Side-chain changes in an antibody Fv modelled against an EsaC protein analog

Target, an EsaC protein analog (Listeria type 3) from Bacillota: MSKLLPIGSVVQLKNGQVKIMIINRYPLYDNKGEIGYLDYSGCVYPFGMTDNQACFFNNEDIEKVWFEGYIDESEEEMQVTIEDELSQIPYPKYSLADL

Starting Fv: VH: QVQLPESGPRLVKPSETLSLTCSVSGESITAGPNYWTWIRQHPGKGLEWIGNIINFGSANYSPSLKTRLTISIDTSKNQFYLRLNSATAADTAVYYCARSKLTFYGGAIDHFVMGVWGQGTTVTVSS VL: DIVMTQSPLSLPVTPGEPASISCRSSQSLRRSLGVIFLDWYLQKPGQSPQLLIYLASNRFSGVPDRFSGSGSGTYFTLKISRVEAEDVGVYYCMQTLQYPYTFGQGTKVEIK

The two are predicted to dock like this:
């Protein structure tokens, strides 16, 4: 149905000061001992992953897509795999308000 | 480990340009998303934010100084600079540089914290 | 510009007793998701400022747990549960919601 943005996409978050490059889809997040997931994790463009810090967010937190990442057959297959595995995730979906 | 020594002339004549250097040691100025910040403190007074700059981005300036102020980075020297044109006695202060380091709070809220400061350098503007 | 006003400006303290410093902003420092963009600094005599508290209530690395921060949209408090001699200096609040970032005028804490 709806696809997640591909990794390598660069976005602006609604309340963010920096550009974020997406590095994972459906990452797990440990919220003070309670595991859930979000749509994405990302790092700061153009610096990459620094200090092992990633930010976590959902589609609704994105204000603008600056660049959509590379899409080929392997990304198309990964989208199918991700959607299939999502139905099997034994954790709740978090919003930023939950954090 | 990260240190931010300030340097530059202690005495500046009125109408001349006040120029300061902050040398960054212990990390590369391009290593991460940091704002490189100038703060000053007038004699016997409190702290005043002057401006900042992020690598690969533009500078932000205090509106009261904006017409006279330039902040710049030289990545090859691992330094950032303050230039304040047309100095007056009102510019006499201790000048600090600081590193405002990115952190994410509550998942995605970016916040820059000034956790590392230089030792400060006193600049006097006088005839 | 957001004006930050501290109270008191001078705070004589007795070691071992609690201390409280307040800071008020001319407009709310609360953004969406409820985060408050207010930091606290201490400048000890003859030293550069050092960060104590960020985002109203989070202790910076290495800051003793006797320091705590709290607040609402326009009113903020820094508390020291038991003052020690090393806690003397000038305390500043600073807003980081919008440029230009602005400090309060400072609260000088000194031993009675």
């Amino acid at each position: 149905m709806s696809k997640l943005l591909p990794i390598g996409s660069v976005v602006q978050l609604k309340n963010g000061q920096v550009k974020i490059m997406i590095i994972n889809r459906y990452p797990l997040y440990d919220n003070k001992g309670e595991i859930g997931y979000l749509d994405y994790s990302g790092c700061v463009y153009p610096f990459g992953m620094t200090d092992n810090q990633a930010c976590f967010f959902n589609n609704e937190d994105i204000e603008k897509v600056w660049f959509e990442g590379y899409i080929d057959e392997s990304e198309e297959e990964m989208q199918v795999t991700i959607e299939d595995e999502l139905s099997q995730i034994p954790y709740p979906k978090y919003s930023l308000a939950d954090l | 480990q990260v240190q931010l020594p300030e340097s530059g002339p202690r005495l500046v004549k009125p109408s001349e340009t006040l120029s300061l250097t902050c040398s960054v040691s212990g990390e590369s100025i391009t290593a991460g998303p940091n704002y490189w910040t100038w703060i000053r403190q007038h004699p016997g007074k409190g702290l005043e934010w002057i401006g900042n700059i992020i690598n690969f981005g533009s500078a932000n300036y205090s509106p009261s100084l904006k017409t006279r102020l330039t902040i710049s980075i030289d990545t090859s020297k691992n330094q950032f600079y303050l230039r304040l044109n047309s100095a007056t006695a009102a510019d006499t202060a201790v000048y600090y540089c600081a590193r405002s380091k990115l952190t994410f709070y509550g998942g995605a809220i970016d916040h820059f914290v000034m956790g590392v400061w230089g030792q400060g350098t006193t600049v006097t503007v006088s005839s | 510009d957001i004006v930050m006003t501290q109270s008191p400006l001078s705070l004589p303290v007795t070691p071992g007793e609690p201390a409280s410093i307040s800071c008020r902003s001319s407009q709310s420092l609360r953004r969406s998701l409820g985060v408050i963009f207010l930091d606290w600094y201490l400048q000890k005599p003859g030293q550069s400022p050092q960060l104590l508290i960020y985002l109203a209530s989070n202790r910076f690395s290495g800051v003793p747990d006797r320091f705590s921060g709290s607040g609402s949209g326009t009113y903020f408090t820094l508390k020291i549960s038991r003052v020690e001699a090393e806690d003397v200096g000038v305390y500043y609040c600073m807003q980081t919601l919008q440029y230009p970032y602005t400090f309060g005028q400072g609260t000088k804490v000194e031993i009675k």

The site comprised strand residues including Ile20, Val44 and Phe56, loops around Gln17, Phe47 and Gln53, and helical Leu96 and Ala97. CDR-H3 supplied most contacts. Heavy- and light-chain residues are prefixed H: and L:, target residues are unprefixed, and numbering is sequential along each chain. All structures and binding effects were computed, so they are reasonable guesses and not measurements. Each variant was compared with the parent sequence, the best design at that point, which was replaced only where stated.

(1) For binding, H:Ala108Glu with L:Leu33Asp was predicted to be strongly detrimental. Both original residues lay against Leu96, and L:Leu33, in CDR-L1, also met Ala97. The variant could not be placed reliably, perhaps because carboxylates are costly to bury against a nonpolar patch.

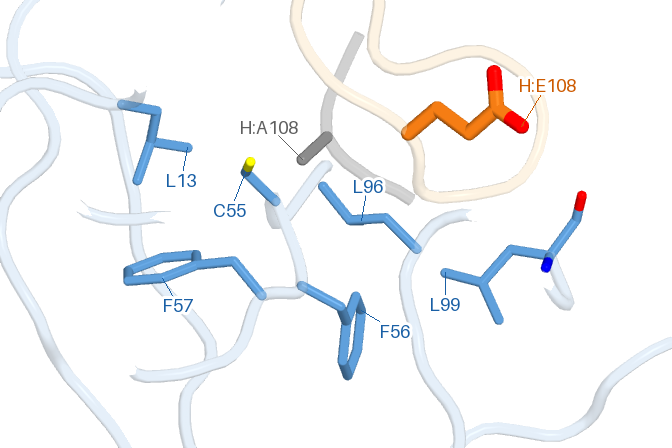
H:Ala108Glu near Phe56, Phe57 and Leu96, with old side chains gray, new ones orange and target residues blue in all close-ups. Each close-up shows one of several predicted models, with close polar atoms joined by dashes; a bond that most other predictions lack is treated as absent in the text.

(2) With H:Phe104Arg, H:Asp110His and H:Phe112Leu, the predicted hold on the target loosened greatly. H:Phe104 had rested on Ile20, Val44, Ala54 and Cys55, a largely hydrophobic surface probably unsuited to arginine. The other two residues had engaged Gln17 and Val18. No dependable binding mode emerged.

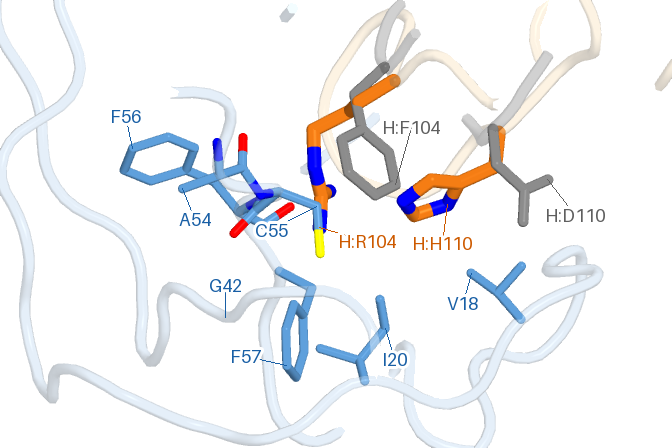
H:Phe104Arg and H:Asp110His, laid onto the parent's pose, near Val18, Ile20 and Cys55.

(3) The modelled interface after H:Thr30Ala and L:Tyr101His was plausibly less stable. Position H:30, in CDR-H1, grazed Phe47 before and after, while L:101, in CDR-L3, lost a faint contact with Gln17. Such marginal contacts did not explain the decline.

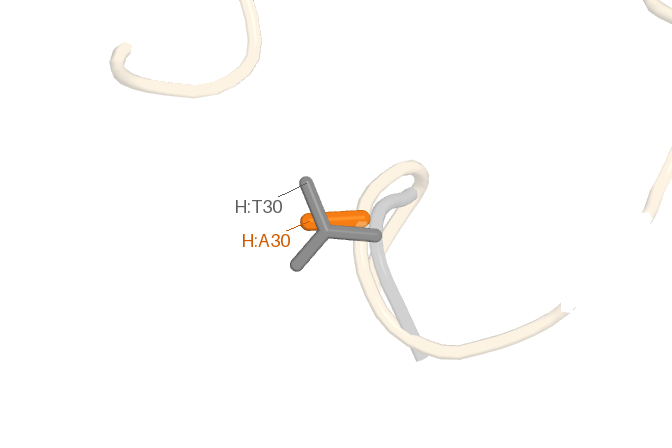
H:Thr30Ala, with no target residue close enough to draw.

(4) H:Thr30Asn, H:Lys101Arg and H:Phe104Leu were together detrimental to predicted binding. H:Asn30 stayed peripheral, and arginine preserved the salt bridge to Asp51. H:Leu104 kept the backbone hydrogen bond to Gln53 and lay against Gln53 and Ala54, but no longer reached Ile20, Val44 or Cys55, suggesting that it underfilled the site. Gln17 gained a hydrogen bond from L:Tyr99 but lost its packing with H:Asp110.

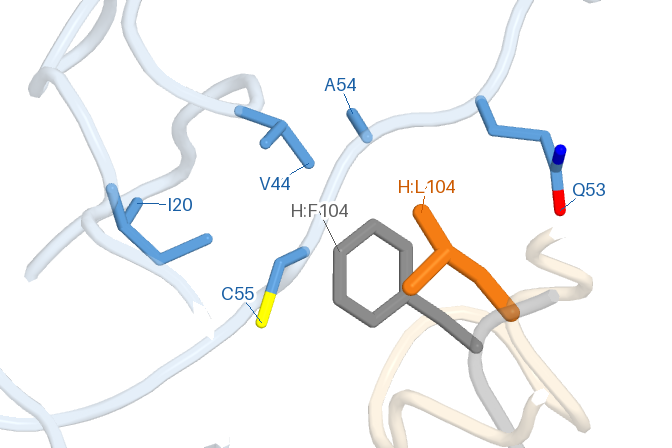
H:Phe104Leu near Ile20, Val44, Ala54 and Cys55.

(5) With H:Pro33Trp and H:Asp110Ser, the computed hold loosened sharply, leaving no trustworthy complex. The compact CDR-H1 proline had fitted against Val44 and Phe47, where tryptophan may have been too large. Serine may also have been too short to reproduce the aspartate's hydrogen bonds to the Gln17 and Val18 backbone.

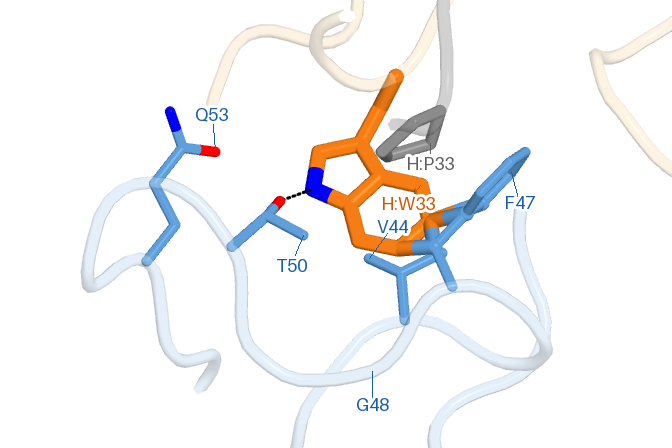
H:Pro33Trp near Val44, Phe47 and Thr50.

(6) The interface after H:Gly32Val, H:Asp110Asn and L:Arg31Lys was predicted to be far less stable, and its geometry was uncertain. H:Gly32 had only brushed Phe47 and Thr50, and L:Arg31 had brushed Asn15. Valine may have strained CDR-H1, or asparagine altered bonding to the Gln17 loop, but the cause remained unresolved.

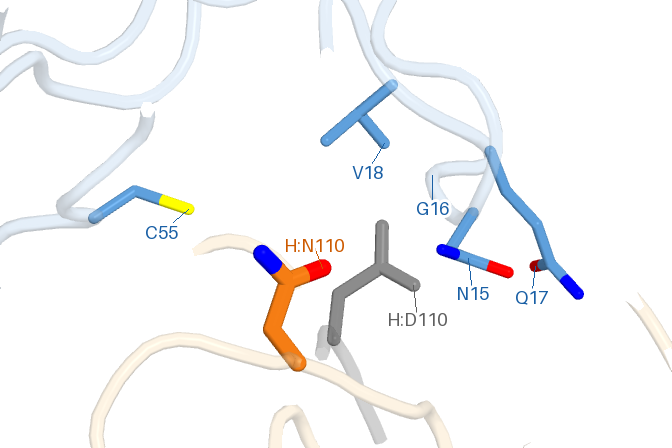
H:Asp110Asn near Gly16, Gln17 and Val18.

(7) For predicted binding, H:Thr30Trp, H:Pro33Phe and H:Thr103Asp were strongly detrimental. The threonines had made only glancing contacts, with Phe47 and Gln53 respectively. No reliable arrangement was found, as in variant 5, again suggesting little room for an aromatic ring where the proline met Val44 and Phe47.

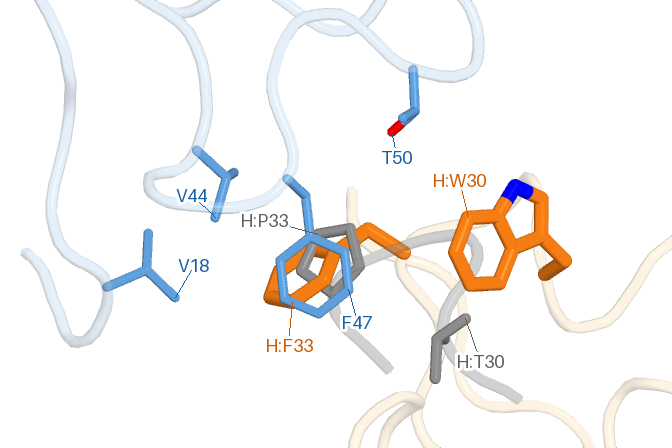
H:Pro33Phe and H:Thr30Trp near Val44, Phe47 and Thr50.

(8) With H:Thr103Arg, H:Phe104Tyr and H:Ala108Leu, the expected hold loosened greatly, and the Fv had no well-defined placement. All three changes enlarged CDR-H3 side chains. Tyrosine may have pushed a hydroxyl into the hydrophobic surface around Ile20, and leucine may have crowded Leu96.

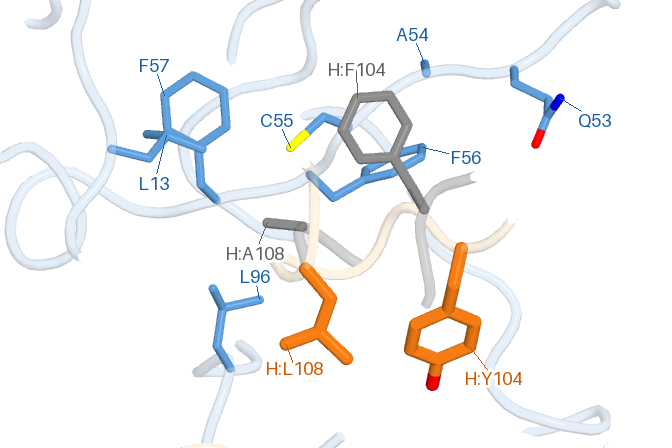
H:Phe104Tyr and H:Ala108Leu near Ala54, Cys55, Phe56 and Leu96.

(9) The modelled interface after H:Leu102Tyr and H:Gly106Ile was plausibly much less stable. H:Leu102 had hydrogen-bonded to Gln53 through its backbone, and H:Gly106 had skimmed Tyr29, Leu96 and Leu99. A bulky ring or a β-branched residue could have distorted CDR-H3, although no dependable structure was available to show it.

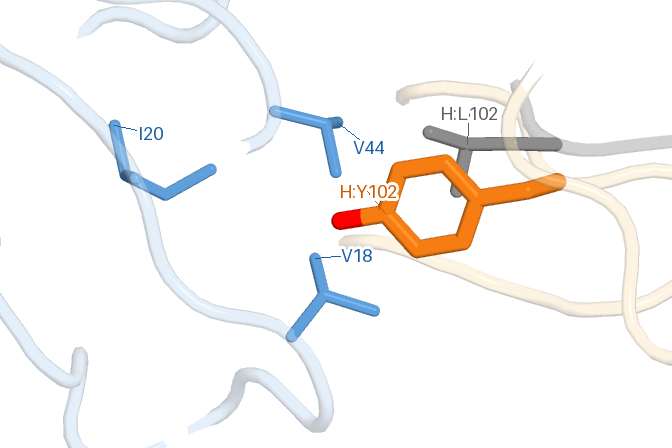
H:Leu102Tyr near Val18, Ile20 and Val44.

(10) H:Gly32Asp, H:Ala108Val and L:Ser32Thr were predicted to be jointly detrimental. H:Asp32 remained marginal and H:Val108 still met Leu96, but L:Thr32 lacked the serine's hydrogen bond to Asn15. H:Asp110 lost Gly16 and Val18, and L:Leu33 lost Leu96. The added bulk may have shifted the loops, which a new H:Gly106 backbone bond to Tyr29 did not offset.

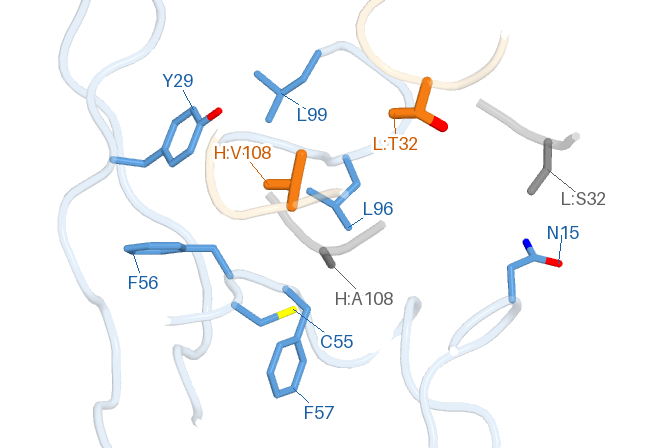
H:Ala108Val and L:Ser32Thr near Asn15, Tyr29, Leu96 and Leu99.

(11) With H:Asp110Trp, H:Phe112Asp and L:Leu33Gln, the predicted hold loosened markedly. Tryptophan lay against Gly16 and Gln17 without the former hydrogen bonds, H:Asp112 made no lasting contact, and H:Phe104 lost Ile20. L:Gln33 exchanged Leu96 and Ala97 for Leu99 and a backbone bond to Lys32. New heavy-chain contacts with Gln17 and Val18 apparently could not compensate.

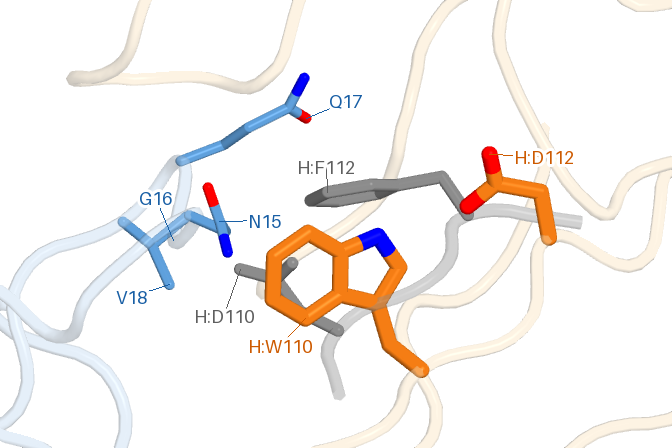
H:Asp110Trp and H:Phe112Asp near Gly16, Gln17 and Val18.

(12) The computed interface after H:Ala59Pro and H:Asp110Gln was plausibly more stable, and this variant became the parent sequence. Position H:59, in CDR-H2, made no steady contact with either side chain. Glutamine retained Gly16 and the hydrogen bonds to the Gln17 and Val18 backbone, its longer, flexible amide perhaps suiting that loop. H:Phe104 added packing against Gln53 and L:Tyr99 bonded to Gln17, although H:Phe112 lost Val18.

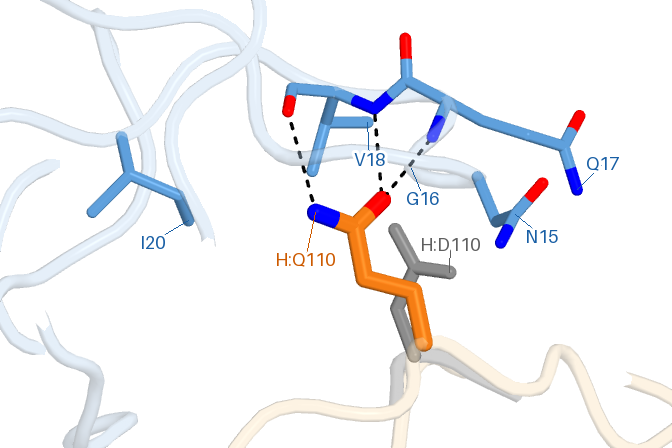
H:Asp110Gln near Gly16, Gln17 and Val18.

(13) For binding, H:Tyr35Arg, H:Asn60Tyr and H:Thr103Ile were predicted to be beneficial, and all were carried forward. In CDR-H1, arginine replaced a faint contact with Gln17 by a hydrogen bond, consistent with its reach and donor groups. H:Tyr60 stayed clear of the target and H:Ile103 still only grazed Gln53. The new bond was a likely contributor but was not tested alone.

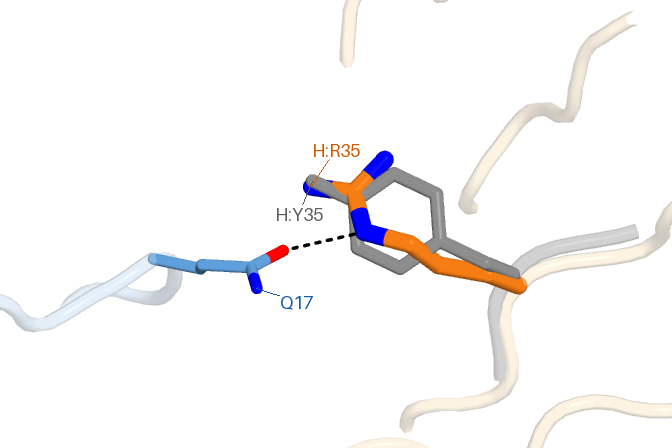
H:Tyr35Arg beside Gln17.

(14) With L:Leu33Tyr and L:Tyr99Ser, the predicted hold was essentially unchanged, so the parent sequence was kept. L:Tyr33 preserved packing against Leu96 and Ala97 and added a hydrogen bond to Asp61, whereas L:Ser99 gave up the bond to Gln17. Gain and loss may have cancelled.

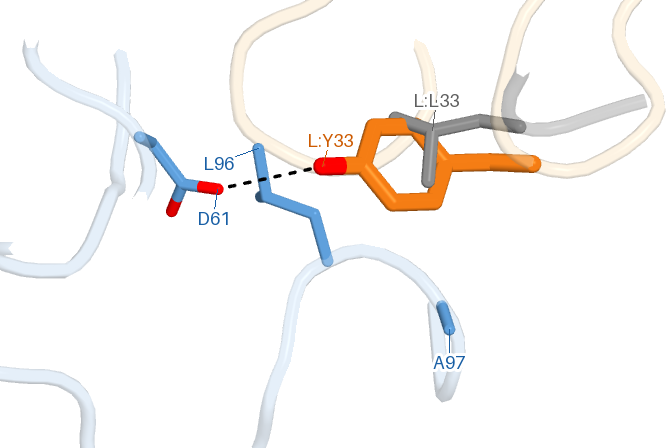
L:Leu33Tyr near Asp61, Leu96 and Ala97.

(15) The interface after H:Gly106Ser and H:Phe112Ile was modelled as far less stable. Serine skimmed the same residues as glycine, but isoleucine lost the ring's contact with Gln17. The H:Arg35 bond to Gln17 and the H:Phe104 packing against Gln53 also disappeared, while H:Leu102 gained Val18 and H:Gly107 bonded to Tyr29. The ring may have supported neighbouring contacts.

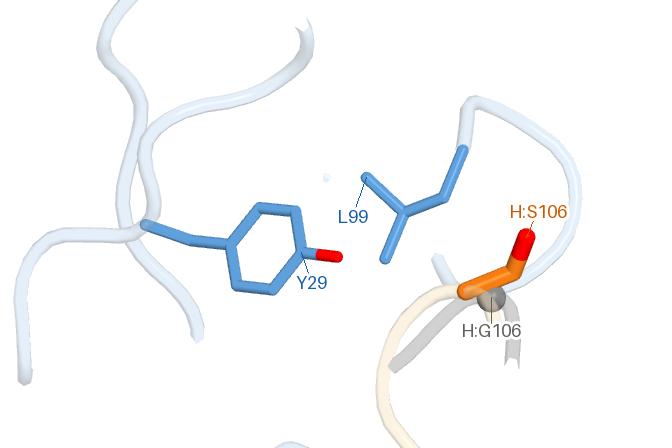
H:Gly106Ser near Tyr29 and Leu99.

(16) For predicted binding, H:Gly32Ser with H:Gly106Ser was roughly neutral and was not retained. H:Ser32 lightly touched Phe47, Thr50 and now Asp51, and H:Ser106 settled against Leu99. This tolerance of serine at H:106 pointed to H:Phe112Ile as the likelier cause of the loss in variant 15.

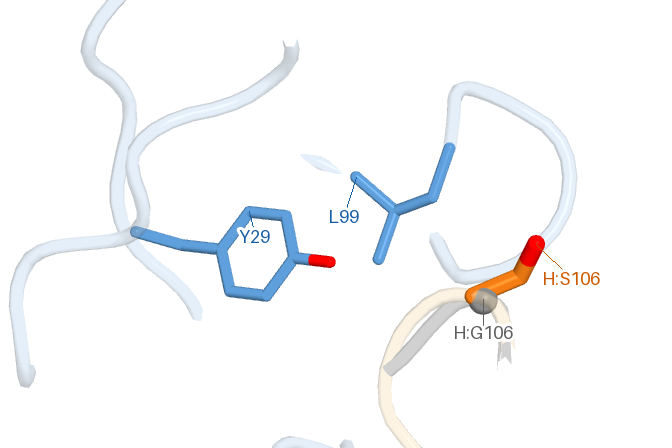
H:Gly106Ser near Tyr29 and Leu99.

(17) With H:Asn55Leu and H:Gly106Lys, the predicted hold tightened, and both changes were kept. In CDR-H2, leucine maintained the asparagine's contact with Phe47 while offering a more hydrophobic surface. Lysine packed against Leu99, presumably through its aliphatic stem, and H:Leu102 gained Val18. H:Ser106 had also reached Leu99 without a net gain, so that contact alone probably did not explain the result.

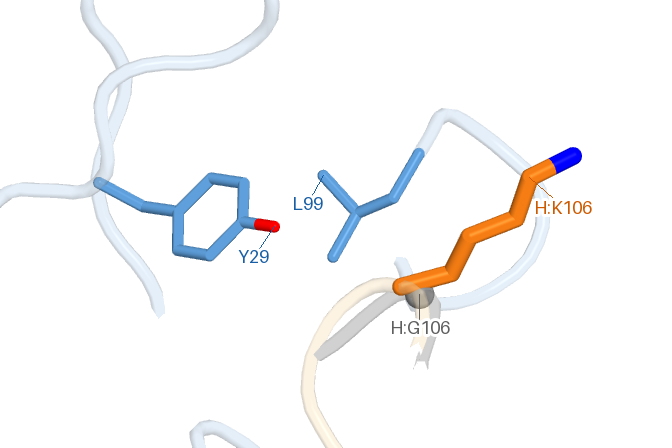
H:Gly106Lys near Tyr29 and Leu99.

Variant 17 was the best design overall, with a confidently modelled interface and far better predicted binding than the starting Fv. It carried H:Tyr35Arg, H:Asn55Leu, H:Ala59Pro, H:Asn60Tyr, H:Thr103Ile, H:Gly106Lys and H:Asp110Gln.

Final Fv: VH: QVQLPESGPRLVKPSETLSLTCSVSGESITAGPNRWTWIRQHPGKGLEWIGNIILFGSPYYSPSLKTRLTISIDTSKNQFYLRLNSATAADTAVYYCARSKLIFYKGAIQHFVMGVWGQGTTVTVSS VL: DIVMTQSPLSLPVTPGEPASISCRSSQSLRRSLGVIFLDWYLQKPGQSPQLLIYLASNRFSGVPDRFSGSGSGTYFTLKISRVEAEDVGVYYCMQTLQYPYTFGQGTKVEIK

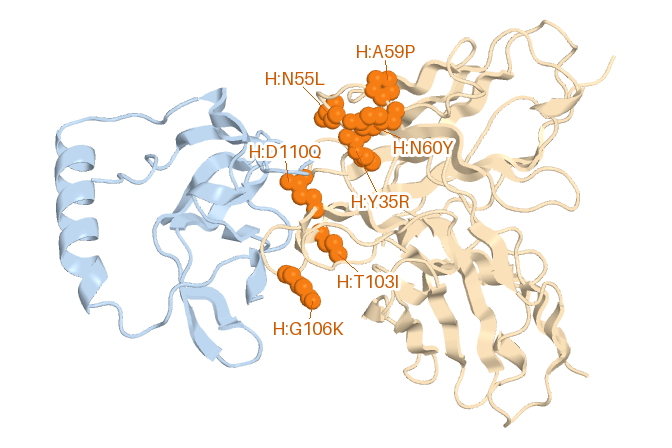
The final complex, with the target pale blue, the binder pale orange and side chains differing from the start as orange spheres.

Because changes were always combined, preferences at single positions remained inferences. The predictions favoured a CDR-H3 with phenylalanine at H:104 against Ile20, Val44, Ala54 and Cys55, a small H:108 beside Leu96, and a positive H:101 opposite Asp51. Backbone bonds from H:102 and H:104 to Gln53, and from H:Gly107 to Phe56, accompanied this arrangement. Around Gln17, they favoured glutamine at H:110, arginine at H:35 and phenylalanine at H:112. Phe47 was best matched by H:Pro33, H:Leu55 and H:Phe56, and the Leu96–Ala97 patch by leucine or tyrosine at L:33. Position H:106 accepted unbranched serine or lysine beside Leu99.

The predictions argued against aromatic bulk at H:33, larger side chains at H:108, acidic residues facing Leu96, loss of backbone bonding by H:110, and every tested replacement of H:Phe104 or H:Phe112.